User: Which surface does this antibody Fv cover on its target, a sulfurtransferase of the TusA family?

Target: MGEIRVDVRGETCPVPLVEMRKAVKKASPGDIIEIVGTHPASKKEIPMAAHALAIKIISDEQIGDEWKIILQR

Starting design: VH: QVQLQQSGPRLVRPSQTLSLTCAISGDSVGAKQAAWSWIRQSPSRGLEWLGRTLILSFKFNDYAVSVKSRITVNPDTSRNQFTLQLNSVTPEDTALYYCARHVPTSSNTVMAYWGQGTLVTVSS VL: QSALTQPASVSGSPGQSITISCTGTSSDIGGFDSVSWYQQHPDKAPKVLLYDVSKRPSGVSSRFSGSKSGNTASLTISGLQAEDQADYHCSSDSGSIEYVFGGGTKLTVL

Structure prediction before any mutation:
Amino acid sequence: MGEIRVDVRGETCPVPLVEMRKAVKKASPGDIIEIVGTHPASKKEIPMAAHALAIKIISDEQIGDEWKIILQR
Amino acid sequence: QVQLQQSGPRLVRPSQTLSLTCAISGDSVGAKQAAWSWIRQSPSRGLEWLGRTLILSFKFNDYAVSVKSRITVNPDTSRNQFTLQLNSVTPEDTALYYCARHVPTSSNTVMAYWGQGTLVTVSS
Amino acid sequence: QSALTQPASVSGSPGQSITISCTGTSSDIGGFDSVSWYQQHPDKAPKVLLYDVSKRPSGVSSRFSGSKSGNTASLTISGLQAEDQADYHCSSDSGSIEYVFGGGTKLTVL
């Protein structure tokens, strides 16, 4: 099982969503995708996109001014 | 109850742009957790998924590799519809075109709602 | 060419059982439980028959069942009826990159 890390801290729309989609496309079945960022709108929208595309959300956390979302292919 | 109603021309000349519209009733094109697709069907290729759109803070689209360079799918919240534009068509683009709504499941998305279909002929 | 392989046609008699196969790769069918099946009667849009390999939507007969082994998904129709004569399409999310369909199977009920 592989792990892909995506760091979009400091980025705003559309960059965090674009990078999430790139990571999902690269991942093999069962791979974990860890995304860290700071843009509040993207923290809301990444889970919405994941749900609409049936991508599993493992966790969705706010840690101070940063957030971390873990997805699984 | 969600319903999808298609409209658009039935004949398009080669090299032109094919444009189709899918009007939505019973829900919003911007509904959360909804995604919207265009699919086409021909005797030689069967069903072929073309592309999908989601409305987020901006338009977010996925396109099939086979048409990615020629396709645009646009949602329109003011008219509650979404459109297909396929550029530079050839006779190989002749097909029955469908729009559909994806619904997420635990492991998949499934196209639970379909439009009635529009037969488009590409011919000079 | 479709990404998923189905037989072009199958046939059966009323009351019999038949199975339609859908073969892909580890990147679609083998690696995910994301297979769906659609039934399509002539001049009609496809209708969801099964999703998530084996789950039936409300209103779909328990005569329709689904399974998966390795890279092959199967649709089984038991107790064939004349109205089952239709085209059957399998699909997969292809790892959420593209939504892909099989080539379709024409079922004839004799």

Reply: It covers a mostly helical face, where leucine, methionine and alanine side chains lie among charged ones, along with neighbouring loops and the end of a strand. All structures and binding outcomes here are computed, not measured. Residues are numbered sequentially along each chain, without an antibody scheme. Each step is compared with the reference, the best design so far.

User: What's the verdict on VL Phe32His?

Reply: Unfavourable, with weaker predicted binding. In CDR-L1, Phe32 rests against target Pro29 and Arg73. Histidine is smaller and more polar, so it may fill that space less well, but the variant has no reliable pose to inspect.

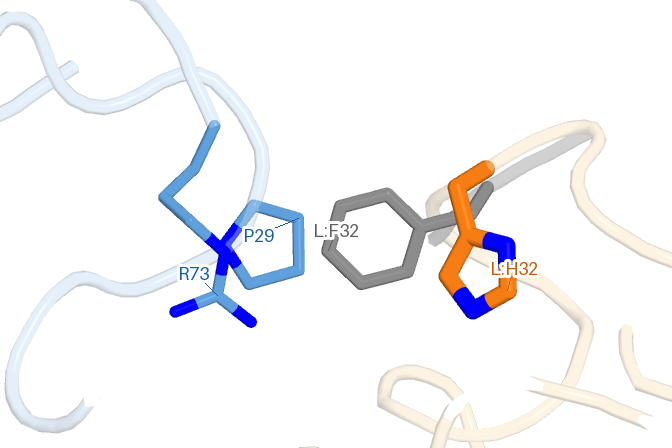
VL Phe32His is overlaid on the earlier pose near target Pro29 and Arg73, with the old side chain gray, the new one orange and target residues blue. Throughout, dashed lines are the polar contacts of just the one model drawn; the description keeps to bonds found in a majority of the models.

User: Does VH Lys32Leu reduce how well the binder holds the target?

Reply: No, the predicted hold becomes firmer, and this variant is the new reference. The CDR-H1 lysine only grazes target Met48, whereas leucine packs against it, plausibly a better hydrophobic match. VH Leu54 also gains contact with target Ala49.

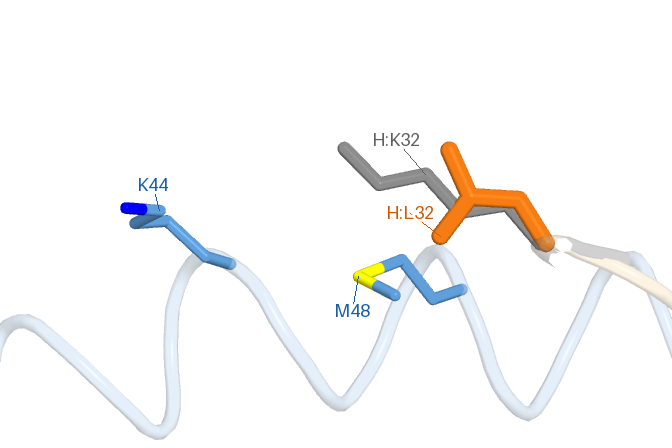
VH Lys32Leu is shown beside target Lys44 and Met48.

User: State how VH Gln33Met alters the interaction.

Reply: The modelled interaction is diminished. Gln33 in CDR-H1 lies against target His51 and hydrogen-bonds to it. Methionine lacks the amide for that bond, which may be why the variant cannot be placed with confidence.

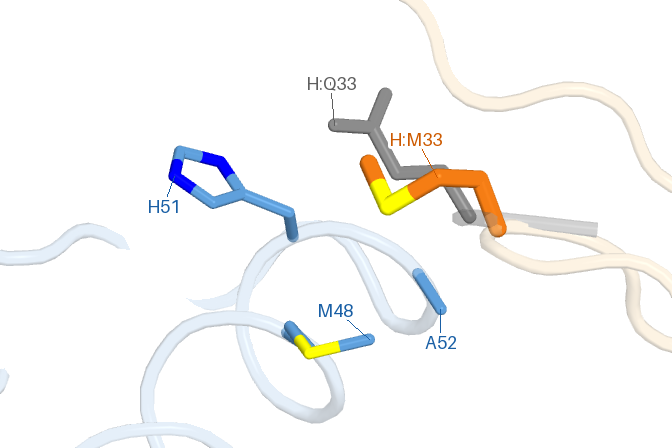
VH Gln33Met appears with target Met48, His51 and Ala52.

User: Would VL Phe32Glu be a stronger or a weaker candidate?

Reply: Weaker, the prediction suggests, and its binding position is uncertain. Glutamate could in principle pair with target Arg73, but that apparently fails to compensate for removing the ring against Arg73 and Pro29.

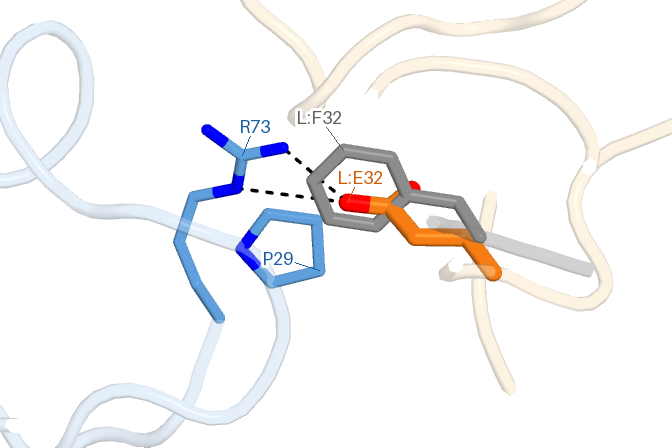
VL Phe32Glu is drawn near target Pro29 and Arg73.

User: What's the verdict on VH Phe60Trp?

Reply: Favourable: predicted binding improves, and the substitution is kept. Phe60 in CDR-H2 touches target Leu17, Arg21 and Ala49. Tryptophan retains these and reaches Met20 and Leu53, so its larger ring seems to fill the space between the helices better. Nearby, VH Leu54, Leu56 and Ser57 pick up target Leu53, Ala49 and Cys13, respectively.

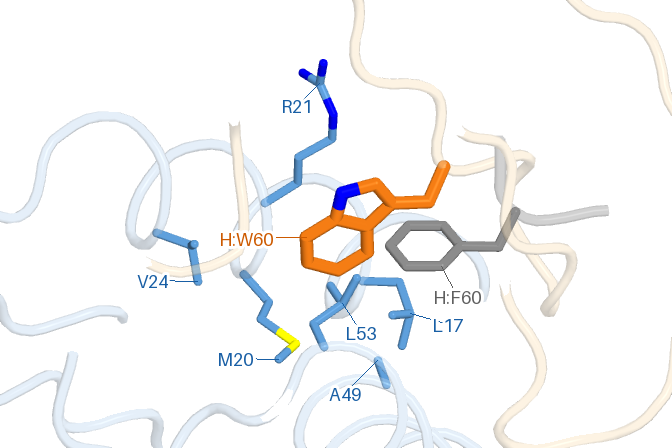
VH Phe60Trp is shown among target Leu17, Met20, Arg21, Val24, Ala49 and Leu53.

User: Does VL Gly95Asp loosen the hold?

Reply: Yes, the predicted hold is greatly reduced. Gly95 in CDR-L3 lightly brushes target Val24 and Arg73, and with aspartate no dependable pose emerges. These contacts do not explain so large a loss.

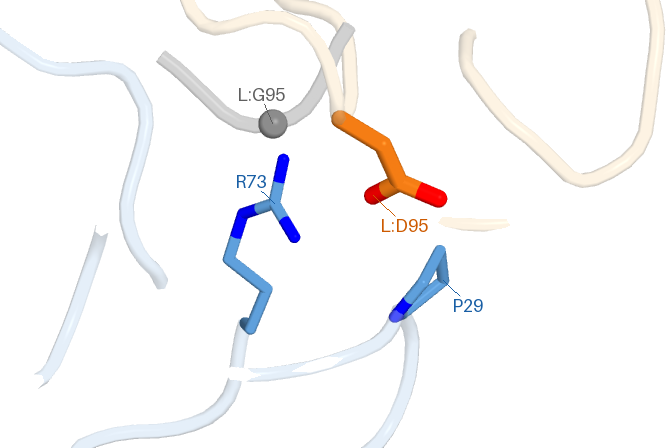
VL Gly95Asp appears beside target Pro29 and Arg73.

User: State how VH Phe58Ile/VL Gly95Asp alters the interaction.

Reply: The computed interaction is sharply diminished. In CDR-H2, Ile58 keeps the phenylalanine's contacts with target Leu17 and Val18 but trades Arg21 for Pro14. Going beyond glycine's light touch, VL Asp95 meets target Pro29 and makes a backbone hydrogen bond to Arg73, while VL Asp93 reaches target Ala54.

However, the binder shifts: VH Leu54 leaves target Ala49, and both it and VH Thr109 leave target Leu53. Those losses may outweigh the gains.

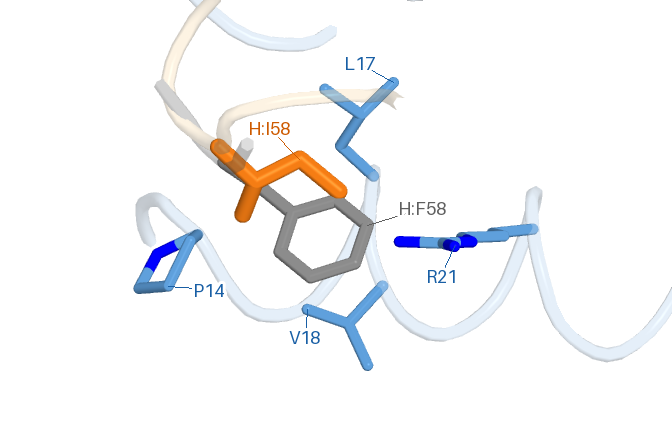
VH Phe58Ile is drawn with target Pro14, Leu17, Val18 and Arg21.

User: Would VH Gln33Gly/VL Gly95Asp be a stronger or a weaker candidate?

Reply: Stronger, by prediction, and both substitutions enter the reference. VH Gln33 packs against target Met48 and His51, whereas glycine only skims Met48. VL Asp95 again engages target Pro29 and Arg73, and VL Asp93 gains Ala54. VH Leu54 and Thr109 lose target Leu53, and VL Phe32 loses Pro29.

Since Asp95 alone fares badly, removing the glutamine side chain may let the binder settle in a way that accommodates it. Gly33 is not tested by itself.

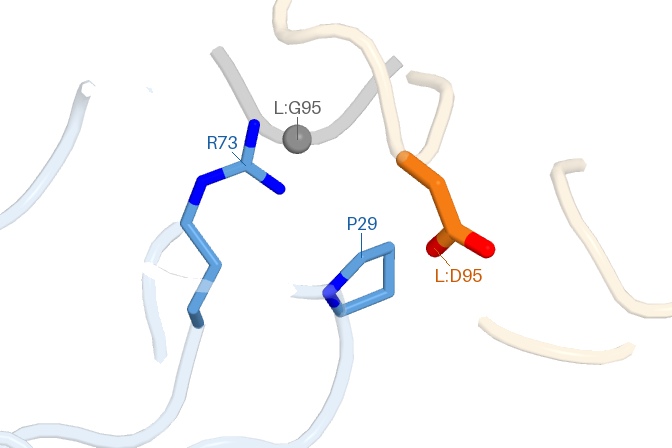
VL Gly95Asp is shown near target Pro29 and Arg73.

User: What's the verdict on VH Arg52Trp?

Reply: Very unfavourable, with much weaker predicted binding. Arg52 in CDR-H2 makes only glancing contact with target Ala52 and Leu53, yet the tryptophan variant has no trustworthy placement. A broad, rigid ring may not fit where a flexible, charged chain does.

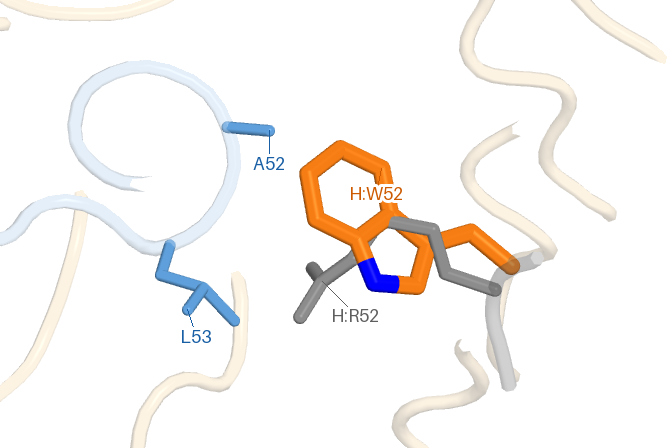
VH Arg52Trp appears next to target Ala52 and Leu53.

User: Does VH Asn61Trp weaken the hold?

Reply: Yes, the modelled hold is far weaker. Either residue at this CDR-H2 position makes a backbone hydrogen bond to target Arg21, and the variant adds backbone bonds from VH Thr105 and Asn108 to target His51. The contacts leave this result unexplained.

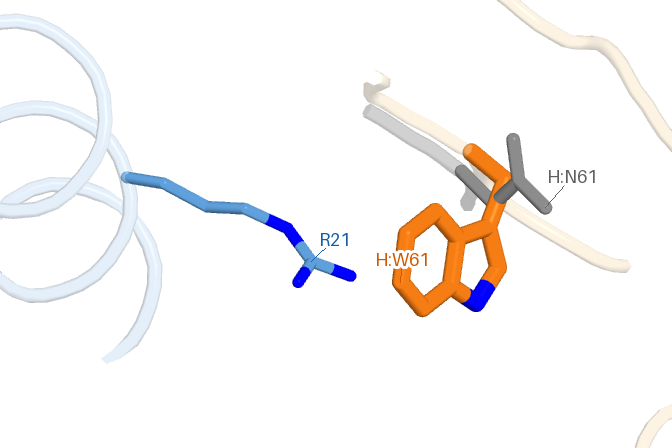
VH Asn61Trp is drawn beside target Arg21.

User: State how VH Arg52Leu alters the interaction.

Reply: The predicted interaction is greatly diminished. Leucine does not sustain even the arginine's faint contact with target Ala52 and Leu53. VH Phe58 and Asn61 also lose target Arg21, and VL Asp93 loses Ala54. With both hydrophobic replacements faring poorly, arginine's reach or polarity may help organise the surrounding interface.

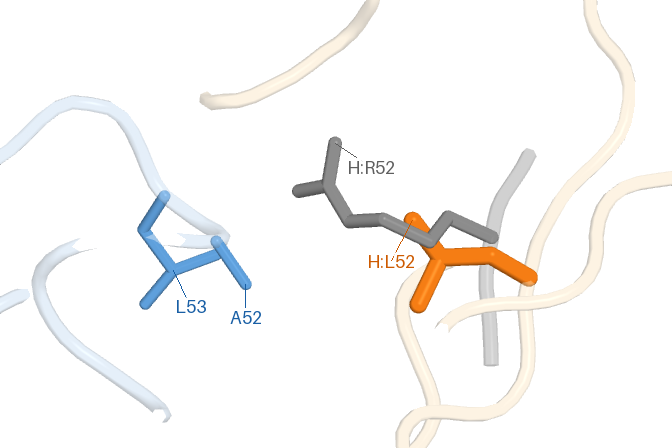
VH Arg52Leu is shown with target Ala52 and Leu53.

User: Would VH Leu32Ile/Leu54Trp be a stronger or a weaker candidate?

Reply: Much weaker, the prediction suggests, with no settled pose. VH Leu32 lies against target Glu45 and Met48, and Leu54 in CDR-H2 against target Ala49 and Ala52. Tryptophan may crowd that helix, or isoleucine's branching may disturb CDR-H1, but the effects cannot be separated.

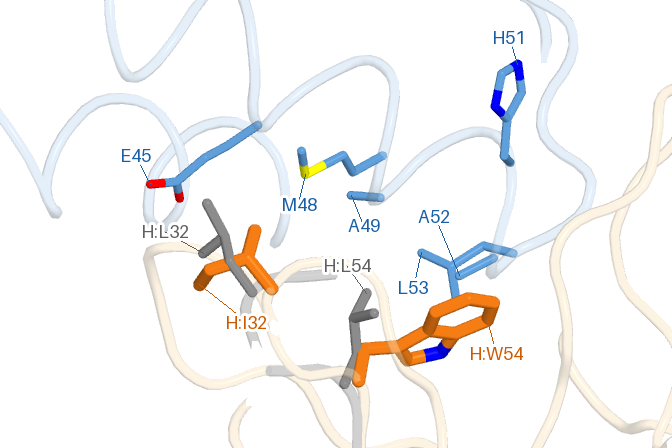
VH Leu32Ile/Leu54Trp is overlaid on the earlier pose near target Glu45, Met48, Ala49 and Ala52.

User: What's the verdict on VH Leu56Phe?

Reply: Unfavourable, with a large drop in computed binding. Leu56 in CDR-H2 nestles against target Leu17 and Glu45. The phenylalanine variant cannot be positioned reliably, perhaps because its ring is too large for that space.

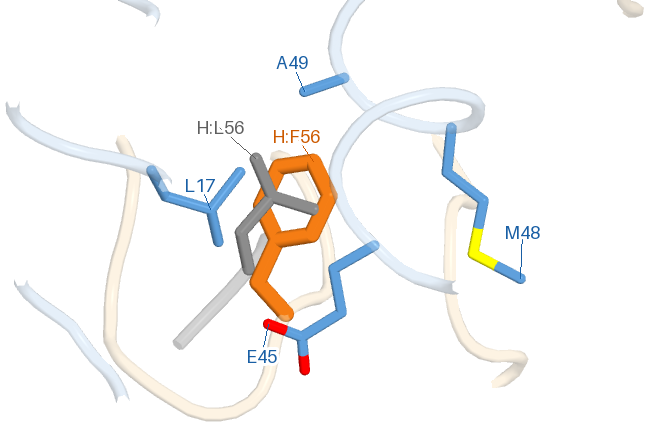
VH Leu56Phe appears among target Leu17, Glu45, Met48 and Ala49.

User: Does VH Leu54His/Phe58Tyr reduce the hold?

Reply: Yes, the predicted hold falls steeply, and the binding geometry is unresolved. VH Leu54 covers target Ala49 and Ala52, while VH Phe58 covers Pro14, Leu17, Val18 and Arg21. Both substitutions bring polar groups to a largely nonpolar surface, a plausible cost, though neither can be blamed individually.

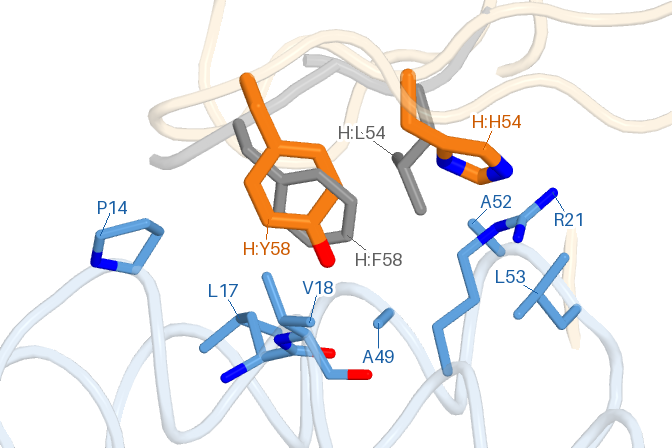
VH Leu54His/Phe58Tyr is overlaid on the earlier pose near target Pro14, Leu17, Val18, Arg21, Ala49 and Ala52.

User: State how VL Phe32Tyr alters the interaction.

Reply: The modelled interaction is enhanced, and tyrosine is carried forward. In this reference, VL Phe32 scarcely reaches target Ala54, whereas tyrosine packs against it. VH Leu56 also gains target Met48. Unlike histidine and glutamate, tried in earlier backgrounds, tyrosine preserves and extends the six-membered ring, which may account for the difference.

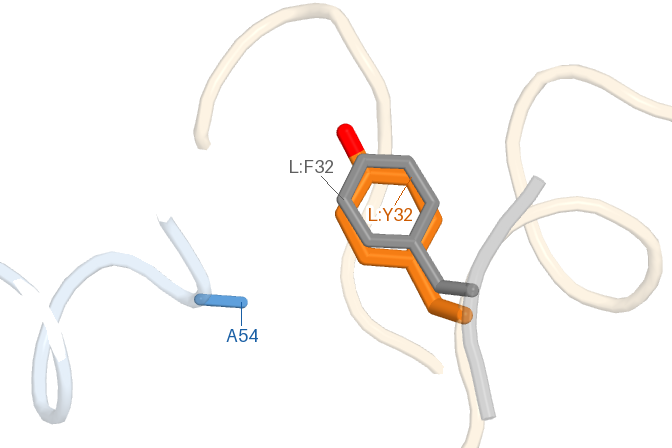
VL Phe32Tyr is drawn next to target Ala54.

User: Would VL Ile97Glu be a stronger or a weaker candidate?

Reply: Far weaker, as predicted here. Ile97 in CDR-L3 sits against target Leu53 and Arg73, while glutamate touches Lys25 instead. VH Leu56 loses target Ala49, and VH Ser57 loses Pro14. Proximity to a positive charge seems a poor exchange for hydrophobic packing.

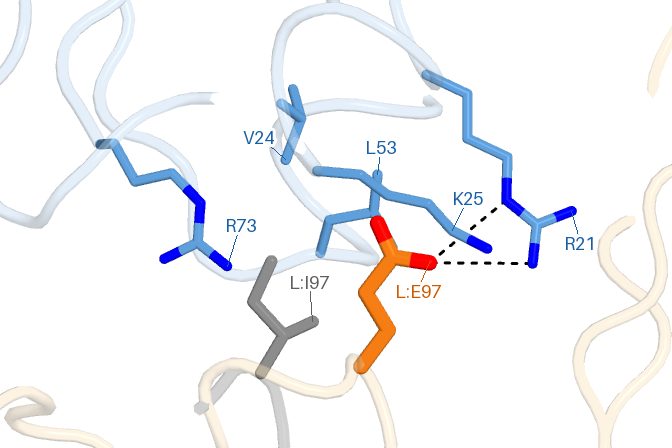
VL Ile97Glu is shown with target Arg21, Val24, Lys25, Leu53 and Arg73.

User: What's the verdict on VH Phe58Ile/VL Asp93Ser?

Reply: Favourable: predicted binding improves, making this the reference. VH Ile58 keeps target Leu17, Val18 and Arg21 but gives up Pro14. In CDR-L3, Ser93 only brushes target Ala54, where aspartate packs more closely.

Elsewhere, VH Arg52 gains a hydrogen bond to the backbone of target Ala52, VH Trp60 reaches Val24, and VH Leu56 loses Leu17. The backbone bond to target Arg21 passes from VH Asn61 to Lys59. These adjustments may underlie the improvement, but neither substitution can take sole credit.

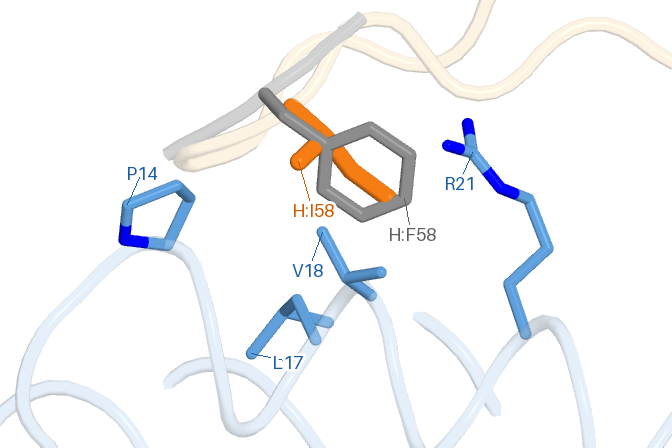
VH Phe58Ile appears beside target Pro14, Leu17, Val18 and Arg21.

User: Which design is best overall, and what does this target want from a binder?

Reply: The best carries VH Lys32Leu/Gln33Gly/Phe58Ile/Phe60Trp and VL Phe32Tyr/Asp93Ser/Gly95Asp. It is predicted to bind far better than the start, with a confidently modelled interface.

Final design: VH: QVQLQQSGPRLVRPSQTLSLTCAISGDSVGALGAAWSWIRQSPSRGLEWLGRTLILSIKWNDYAVSVKSRITVNPDTSRNQFTLQLNSVTPEDTALYYCARHVPTSSNTVMAYWGQGTLVTVSS VL: QSALTQPASVSGSPGQSITISCTGTSSDIGGYDSVSWYQQHPDKAPKVLLYDVSKRPSGVSSRFSGSKSGNTASLTISGLQAEDQADYHCSSSSDSIEYVFGGGTKLTVL

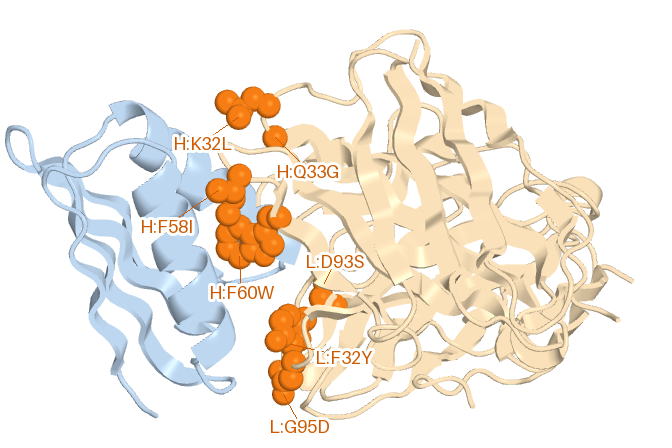
The final complex shows the target in pale blue and the binder in pale orange, with side chains that differ from the start as orange spheres.

The predictions favour a hydrophobic CDR-H2 with side chains sized to the helical face. VH Trp60 spans target Leu17, Met20, Arg21, Val24, Ala49 and Leu53. Leucines at VH 54 and 56 cover the helix from target Glu45 to Ala52, assisted by VH Leu32, while a nonpolar residue at VH 58 covers target Leu17 and Val18.

Polar contacts surround this core. VH Ser57 hydrogen-bonds to target Glu45, VH Lys59 makes a backbone bond to target Arg21, and VH Arg52 and VL Tyr99 bond to the backbone of target Ala52. On VL, the predictions prefer tyrosine at 32 against target Ala54 and isoleucine at 97 against target Leu53 and Arg73. VL Asp95 is favoured only alongside VH Gly33.

They argue against hydrophobic replacements for VH Arg52, methionine at VH 33, bulky rings at VH 56 or 61, histidine or glutamate at VL 32, and glutamate at VL 97. Rings at VH 54 also look risky, though they appear only in paired substitutions. Combinations need judging as a whole, because the same substitution can fare very differently with another partner.